Mutations in a minibinder designed against a RecX first three-helical domain-containing protein from a Bacillota bacterium

Target sequence: MTAHSGLSNAVDEAVKLLSRKAYSEKNLADKLVTVGFDRTEVAECLHSLRNWHYINDREFAINRIKQLQTRLKSRAYTRLDLENLGLPKDLAGELLNTLYPEEQELRIAQQLLQKKANSQVNLRKMWAFLVRAGFSENTVHHCFPGIDPT

Starting binder sequence: SLTDEEVLELIQEMVDTLDKELDAEAVDDGAHEVIFHIKISSPVAVWIRELVDELYEFENASEEEREKVKERAKKKLKEIAKKLEKEIEERKKQ

Computed backbone of the complex, before any changes:
């Protein structure tokens, strides 16, 4: 006997989820669908949560970008993560231009190299690692001047 | 980039890391490389990101909680590996 008067139940479930961690609107919607609420119930629930200021994709994205920078993720990885979480492309682009400009990516790449330096990894392996991790060509070239990217 | 076999090896390395200790950074490093190979909005990529987030969340938890998180994460990684193996085999048939 699930799902009939589902809006109130969807809101209760969403509030419980939000008490444990932050969600983008899409991520929360996907969780509610997985639990068993239909798309109409989910849409109404999200509308209410937005109006009550329980969710805010801009605030979520700002915090996620900062979290991923702390984990030394490239800008490309961060953009992909935001896209997978359903952030509007215009909002994600604006926030990345503000919070993750190219000079910040260079700093992140340098921190990652410093962290890895104690393992005595050769420079070509580190170059390849940065490329596979999605750091821009410009960032990689600044970290390893004179190394052939191929 | 990474071959399908290299991706599976990275996933196994992540499992091996967790067999020794809950090391969210080491698993996250492997996930960083794997995500770009999986491409796009794959549900597998979402599962890996959630798994890594959980490892960070419980890194400083009690020993009992850390052991539970390690076992849950290893189980998920093995399931992801099996799913990828199946997808790789299906691609070879086409």
């Amino acid at each position: 006997m699930t799902a009939h008067s589902g809006l109130s139940n969807a809101v209760d479930e969403a509030v419980k989820l939000l008490s444990r961690k932050a969600y983008s609107e899409k991520n929360l919607a996907d969780k509610l669908v997985t639990v068993g609420f239909d798309r109409t119930e989910v849409a109404e629930c999200l509308h209410s949560l937005r109006n009550w200021h329980y969710i805010n994709d801009r605030e979520f994205a700002i915090n996620r970008i900062k979290q991923l920078q702390t984990r030394l993720k490239s800008r490309a990885y961060t953009r992909l993560d935001l896209e997978n979480l359903g952030l509007p492309k215009d909002l994600a682009g604006e926030l990345l231009n503000t919070l993750y400009p190219e000079e910040q990516e260079l700093r992140i790449a340098q921190q990652l190299l410093q962290k890895k330096a104690n393992s005595q990894v050769n420079l070509r392996k580190m170059w390849a690692f940065l490329v596979r991790a999605g750091f821009s060509e410009n960032t990689v070239h600044h970290c390893f001047p004179g190394i052939d990217p191929t | 980039s990474l071959t399908d076999e290299e991706v599976l090896e990275l996933i196994q390395e992540m499992v091996d890391t967790l067999d020794k200790e809950l090391d969210a950074e080491a698993v996250d490093d492997g996930a960083h490389e794997v995500i770009f190979h999986i491409k796009i909005s794959s549900p597998v990529a979402v599962w890996i990101r959630e798994l890594v987030d959980e490892l960070y969340e419980f890194e400083n938890a009690s020993e009992e909680e850390r052991e539970k998180v390690k076992e849950r994460a290893k189980k998920k990684l093995k399931e992801i590996a099996k799913k990828l193996e199946k997808e790789i085999e299906e691609r070879k048939k086409q």

All structures and outcomes are computed rather than measured, each effect coming from a comparison of how a model rates the predicted interfaces.

The first design changes binder arginine 49 to glutamine and glutamate 65 to isoleucine. By the model, it is far more likely to bind than the start, and it becomes the current lead. Arg49, in helix 3, formed a salt bridge with target Asp81, whereas Gln49 only grazes target Arg64, Asp81, Asn84 and Leu85. Position 65, in helix 4, makes no lasting contact before or after. Binder His37 gains packing and a backbone hydrogen bond with target Arg132, and binder Val46 meets target Asn84. Meanwhile, binder Leu2 leaves target Arg132, Glu33 leaves target Phe129, and Asp28 loses a backbone hydrogen bond with target Lys73. Removing a positive charge near Arg64 may help, but neither mutation can be credited alone.

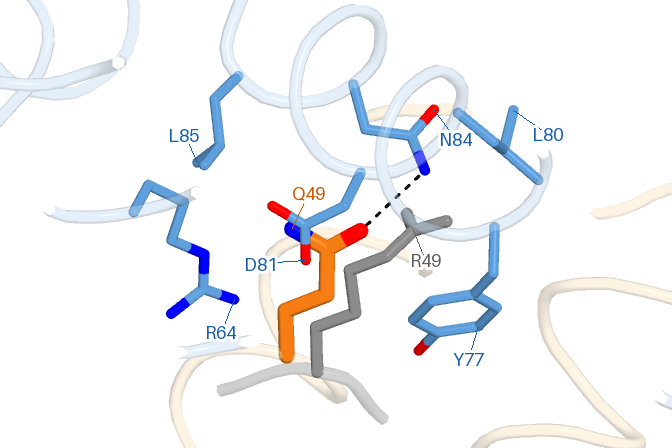
Arginine 49 to glutamine beside target Arg64, Asp81, Asn84 and Leu85, with the old side chain gray, the new one orange and target residues blue. In every panel, a dashed line is a polar contact in that particular model; the discussion ignores those that don't recur across predictions.

Changing glutamine 49 back to arginine and aspartate 53 to serine makes predicted binding far less likely than for the current lead. The model cannot place this binder reliably. Asp53, in helix 3, paired with target Arg64 and Arg71, so exchanging it for a neutral residue while adding a positive one nearby probably suits this basic patch poorly.

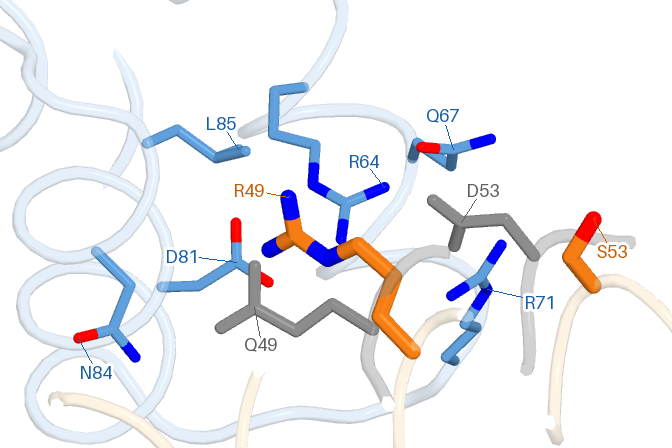
Glutamine 49 to arginine and aspartate 53 to serine, overlaid on the earlier pose near target Arg64, Arg71 and Asp81.

With glutamate 25 to aspartate and histidine 37 to asparagine, both in helix 2, the modelled likelihood of binding is essentially unchanged, and the current lead stays. The shorter Asp25 still pairs with target Lys115, and Asn37 keeps the packing and backbone hydrogen bond with target Arg132. Binder His32 stops packing against target Lys73, but both replacements appear to preserve the chemistry needed.

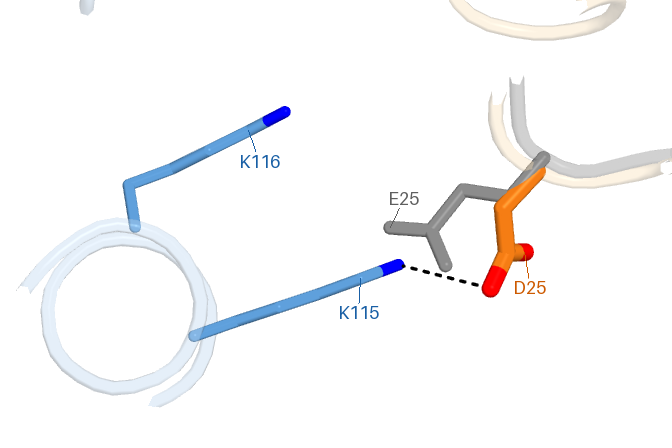
Glutamate 25 to aspartate near target Lys115 and Lys116.

Histidine 37 to asparagine, now paired with binder leucine 84 to tyrosine, is less likely to bind, by the model. Asn37 keeps its hydrogen bond but no longer packs against target Arg132, and binder Phe36 loses touch with target Leu80. Position 84, in helix 4, stays off the interface. Since Asn37 was tolerated in the previous design, an indirect effect of the tyrosine is plausible, though unproven.

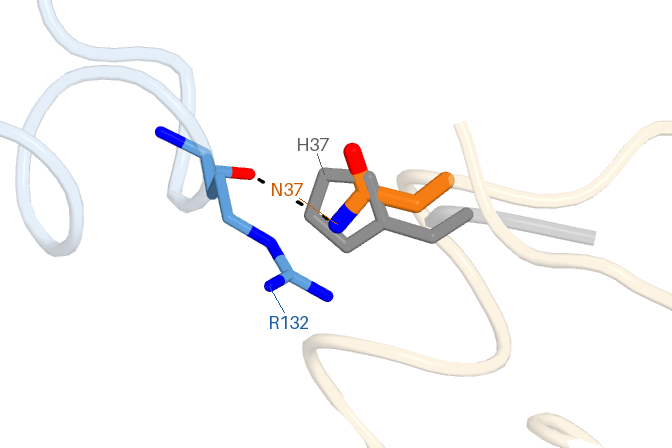
Histidine 37 to asparagine beside target Arg132.

A design carrying histidine 37 to tryptophan and glutamate 50 to histidine is predicted to be far less likely to bind. Trp37 loses hold of target Arg132. Glu50, in helix 3, formed salt bridges with target Lys21 and Lys31 and a hydrogen bond with Asn27, while His50 merely brushes Lys21, Asn27 and Leu85. Binder His32 gains a hydrogen bond to target Lys73, and binder Val46 leaves target Leu85. Either the bulkier ring at 37 or the missing charge at 50 could be responsible.

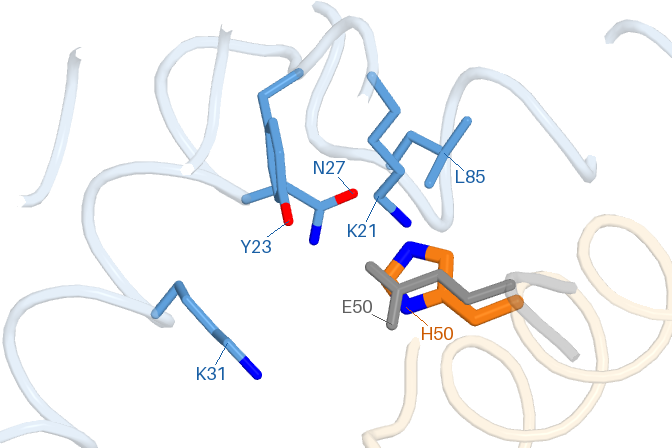
Glutamate 50 to histidine among target Lys21, Asn27, Lys31 and Leu85.

Alanine 45 to tyrosine with glutamate 50 to arginine sharply lowers the modelled chance of binding. No dependable arrangement of the complex emerges. Arginine would put a positive charge against the target lysines that Glu50 attracted, and tyrosine may crowd the spot in helix 3 where Ala45 lightly touched target Asn84.

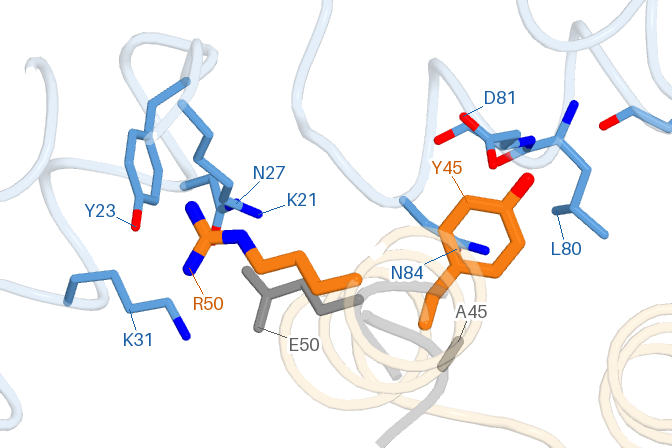
Alanine 45 to tyrosine and glutamate 50 to arginine, overlaid on the earlier pose near target Lys21, Lys31 and Asn84.

Glutamine 49 to proline, on its own, leaves the binder far less likely to bind in the model. Its placement becomes uncertain, although Gln49 had only light contacts. Proline lacks the backbone hydrogen that a helix needs, so it probably distorts helix 3 right beside Glu50.

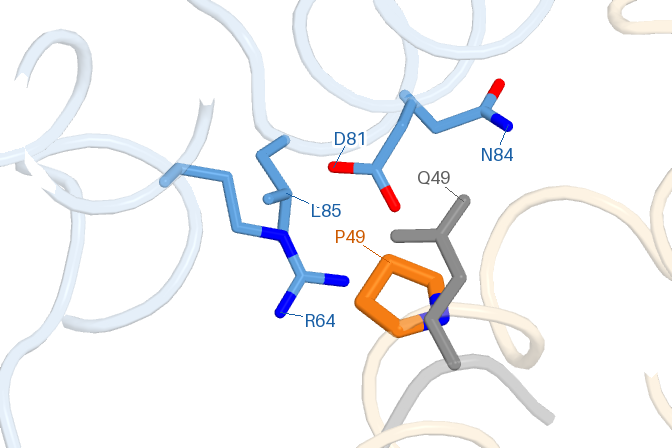
Glutamine 49 to proline, overlaid on the earlier pose near target Arg64, Asp81, Asn84 and Leu85.

For glutamate 33 to glycine, the model finds binding much less likely and settles on no trustworthy complex. Glu33 formed a salt bridge with target Arg132. Glycine removes that charge and also tends to loosen helices, so the cost may come from the lost pairing, a less stable helix 2, or both.

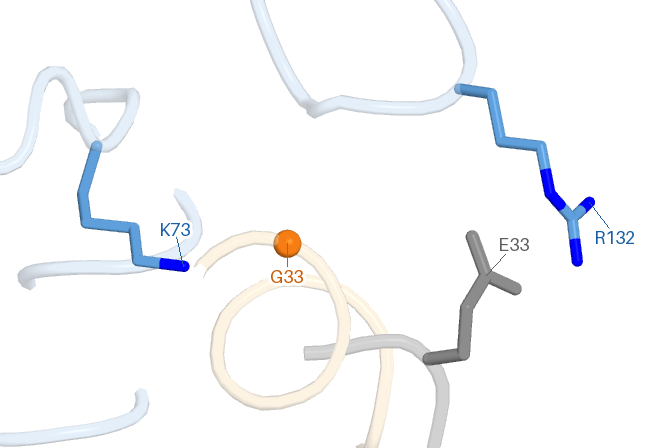
Glutamate 33 to glycine, overlaid on the earlier pose near target Lys73 and Arg132.

The next design combines glutamate 25 to tryptophan with valine 46 to threonine and is far less likely to bind, according to the model. It has no well-defined position on the target. Tryptophan cannot replace the salt bridge to target Lys115, and threonine adds a polar group where Val46, in helix 3, rested against target Asn84 and Leu85. Either loss could matter.

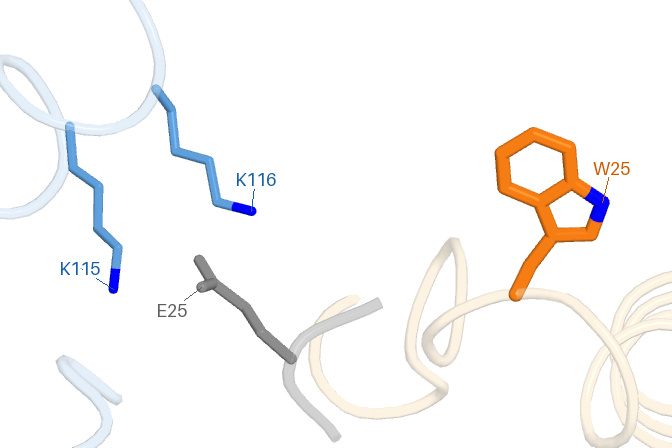
Glutamate 25 to tryptophan, overlaid on the earlier pose near target Lys115 and Lys116.

Tyrosine 56 to phenylalanine makes predicted binding less likely. Both rings pack against target Arg71 from helix 3, so the contacts do not explain the drop. The mutation removes only the hydroxyl, which suggests that this polar tip is useful beside the charged arginine.

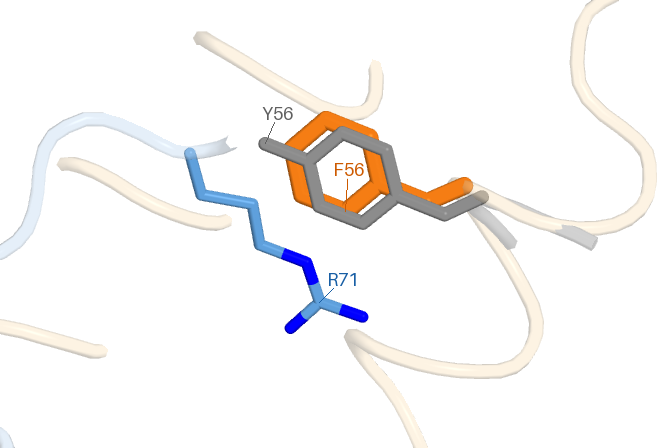
Tyrosine 56 to phenylalanine beside target Arg71.

When glutamate 50 to leucine accompanies aspartate 53 to serine, the computed likelihood of binding falls steeply. The model is unsure where the binder sits. Helix 3 has lost the acids that engaged target Lys21, Lys31, Arg64 and Arg71, and neutral side chains presumably cannot stand in for them.

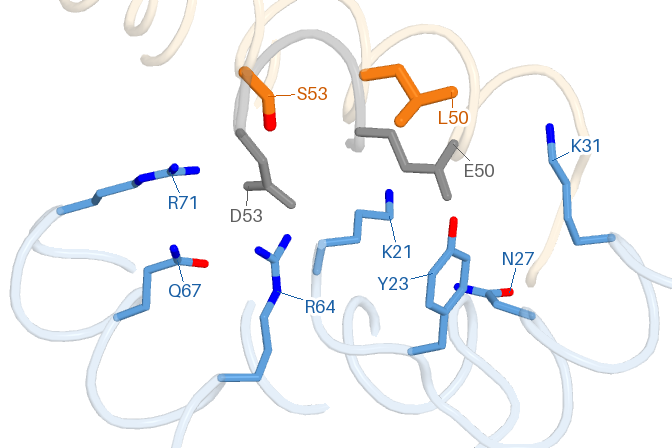
Glutamate 50 to leucine and aspartate 53 to serine near target Lys21, Lys31, Arg64 and Arg71.

Histidine 32 to aspartate with glutamine 49 to tyrosine gives a design that the model considers far less likely to bind. No reliable complex is predicted. His32, in helix 2, lay against target Lys73, Tyr77 and Ala133, a surface that a small charged residue may cover poorly. Tyrosine may also be too bulky for position 49.

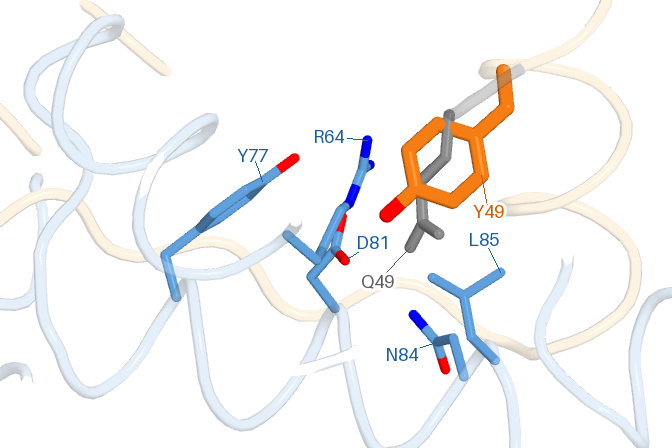
Glutamine 49 to tyrosine, overlaid on the earlier pose near target Arg64, Tyr77, Asp81 and Asn84.

After aspartate 28 to valine, binding is much less likely by the model. The salt bridge from this helix 2 position to target Lys73 shrinks to a glancing contact, and binder Tyr56 now packs against and hydrogen bonds with that lysine. Binder His37 lets go of target Arg132, as Val46 does of target Leu85. These distant losses suggest that the aspartate helps to seat the whole binder.

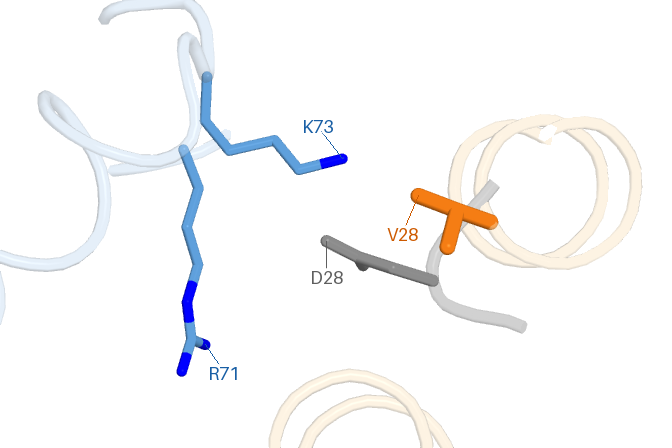
Aspartate 28 to valine near target Arg71 and Lys73.

Isoleucine 35 to glutamine together with glutamine 49 to serine is far less likely to bind in the prediction, which leaves the binder's position unresolved. Ile35, in helix 2, packed against the ring of target Tyr77, a job for which polar glutamine is probably less suited. Serine also shortens position 49 and favors a helix less, and the two effects cannot be separated.

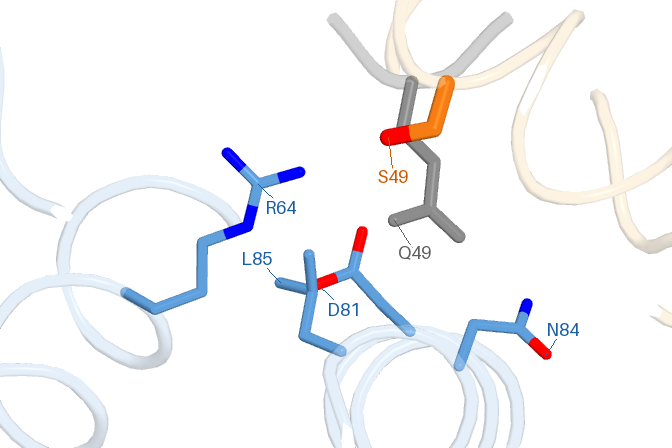
Glutamine 49 to serine, overlaid on the earlier pose near target Arg64, Asp81, Asn84 and Leu85.

The model rates tyrosine 56 to leucine as less likely to bind. Like phenylalanine, leucine still packs against target Arg71. Both lack the hydroxyl, which supports the inference that nonpolar contact alone does not match what tyrosine offers.

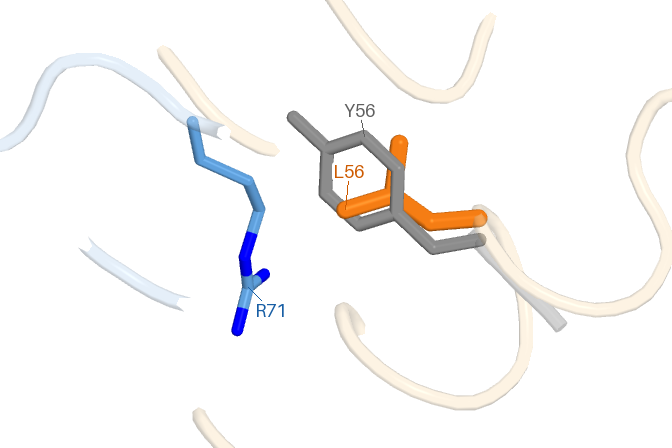
Tyrosine 56 to leucine beside target Arg71.

With isoleucine 38 to glycine, the design is more likely to bind, by the model, and becomes the current lead. Position 38 lies in the loop between helices 2 and 3, and neither residue holds a contact with the target. Nearby, binder Ser42 gains a hydrogen bond to target Asn84. Glycine may let the loop turn more easily and the start of helix 3 settle against the target.

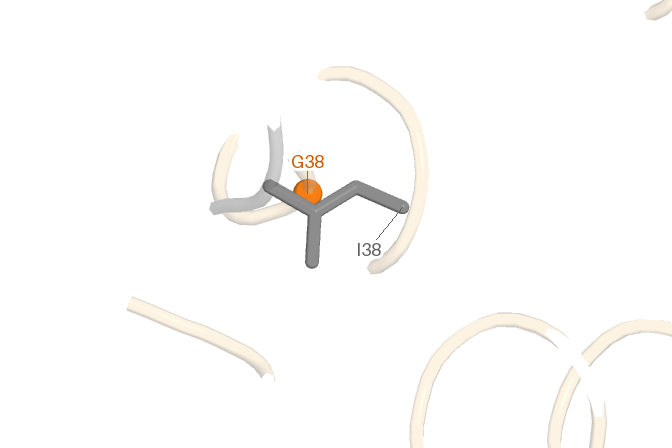
Isoleucine 38 to glycine, with no target residue close enough to be drawn.

Against this current lead, glutamate 25 to glutamine with tyrosine 56 to proline is predicted to be far less likely to bind. The model offers no firm placement. Glutamine lacks the charge that paired with target Lys115, while proline removes the ring against target Arg71 and may disrupt helix 3.

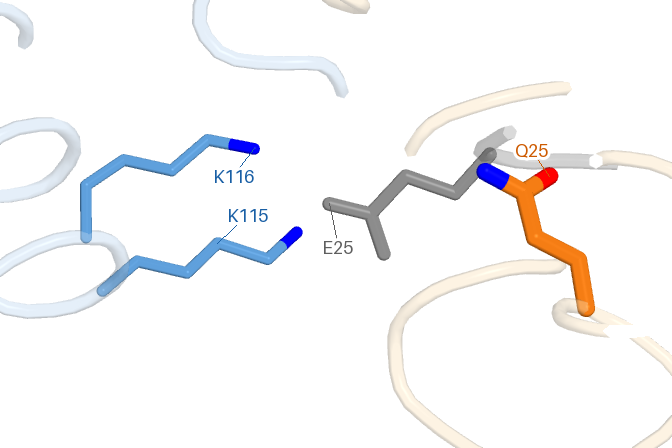
Glutamate 25 to glutamine, overlaid on the earlier pose near target Lys115 and Lys116.

Histidine 32 to asparagine with glutamate 33 to lysine greatly reduces the modelled likelihood of binding, and the arrangement of the complex is uncertain. Asparagine offers less surface than histidine to target Lys73, Tyr77 and Ala133, and lysine would be expected to repel target Arg132, the former partner of Glu33.

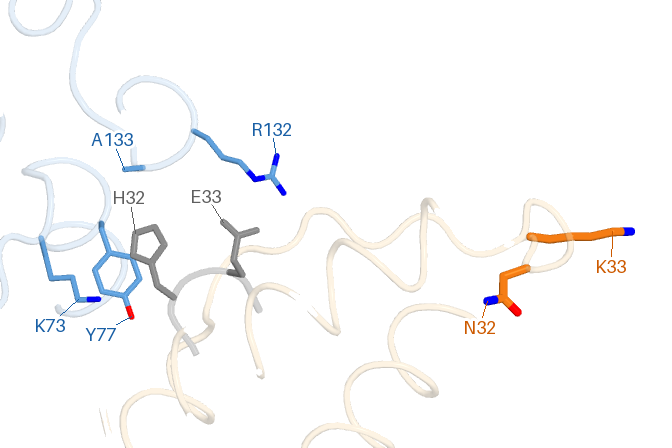
Histidine 32 to asparagine and glutamate 33 to lysine, overlaid on the earlier pose near target Lys73, Tyr77, Arg132 and Ala133.

The best design overall carries arginine 49 to glutamine, glutamate 65 to isoleucine and isoleucine 38 to glycine. The model places it confidently and finds it far more likely to bind than the start.

Final binder sequence: SLTDEEVLELIQEMVDTLDKELDAEAVDDGAHEVIFHGKISSPVAVWIQELVDELYEFENASEEIREKVKERAKKKLKEIAKKLEKEIEERKKQ

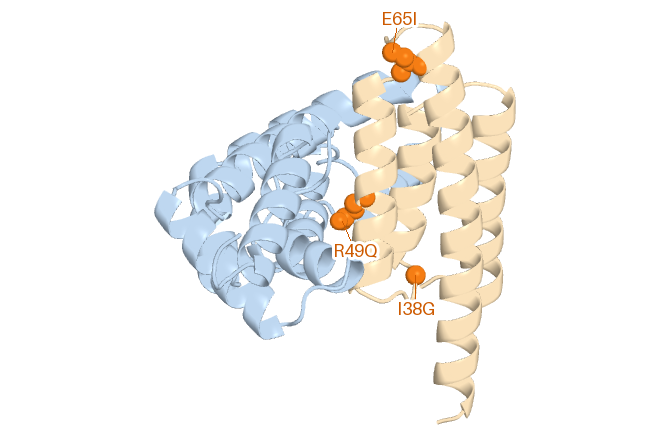
The final complex, with the target pale blue, the binder pale orange and side chains that differ from the start as orange spheres.

The predictions favor a binder that meets this target's lysines and arginines with acidic side chains. In helix 2, Glu25, Asp28, Asp29 and Glu33 pair with target Lys115, Lys73, Lys116 and Arg132, respectively, and aspartate also appears acceptable at 25. In helix 3, Glu50 serves target Lys21 and Lys31, and Asp53 serves target Arg64 and Arg71. Only positions 28 and 33 lost their charge in isolation, and 29 was never varied.

Among these charges, the favored design sets the binder's His32 ring and nonpolar Ile35 and Phe36 around target Tyr77, and binder Val46 against target Asn84 and Leu85. The model prefers tyrosine at 56 against target Arg71 and glycine in the loop at 38, with binder Ser42 hydrogen bonding to target Asn84. It accepts histidine, and possibly asparagine, at 37 beside the backbone of target Arg132, and no design replacing the current lead's Gln49 does as well. The predictions argue against neutralizing or reversing the acids, putting proline or glycine into the contacting helices and, less certainly, adding bulky rings at 37, 45 or 49.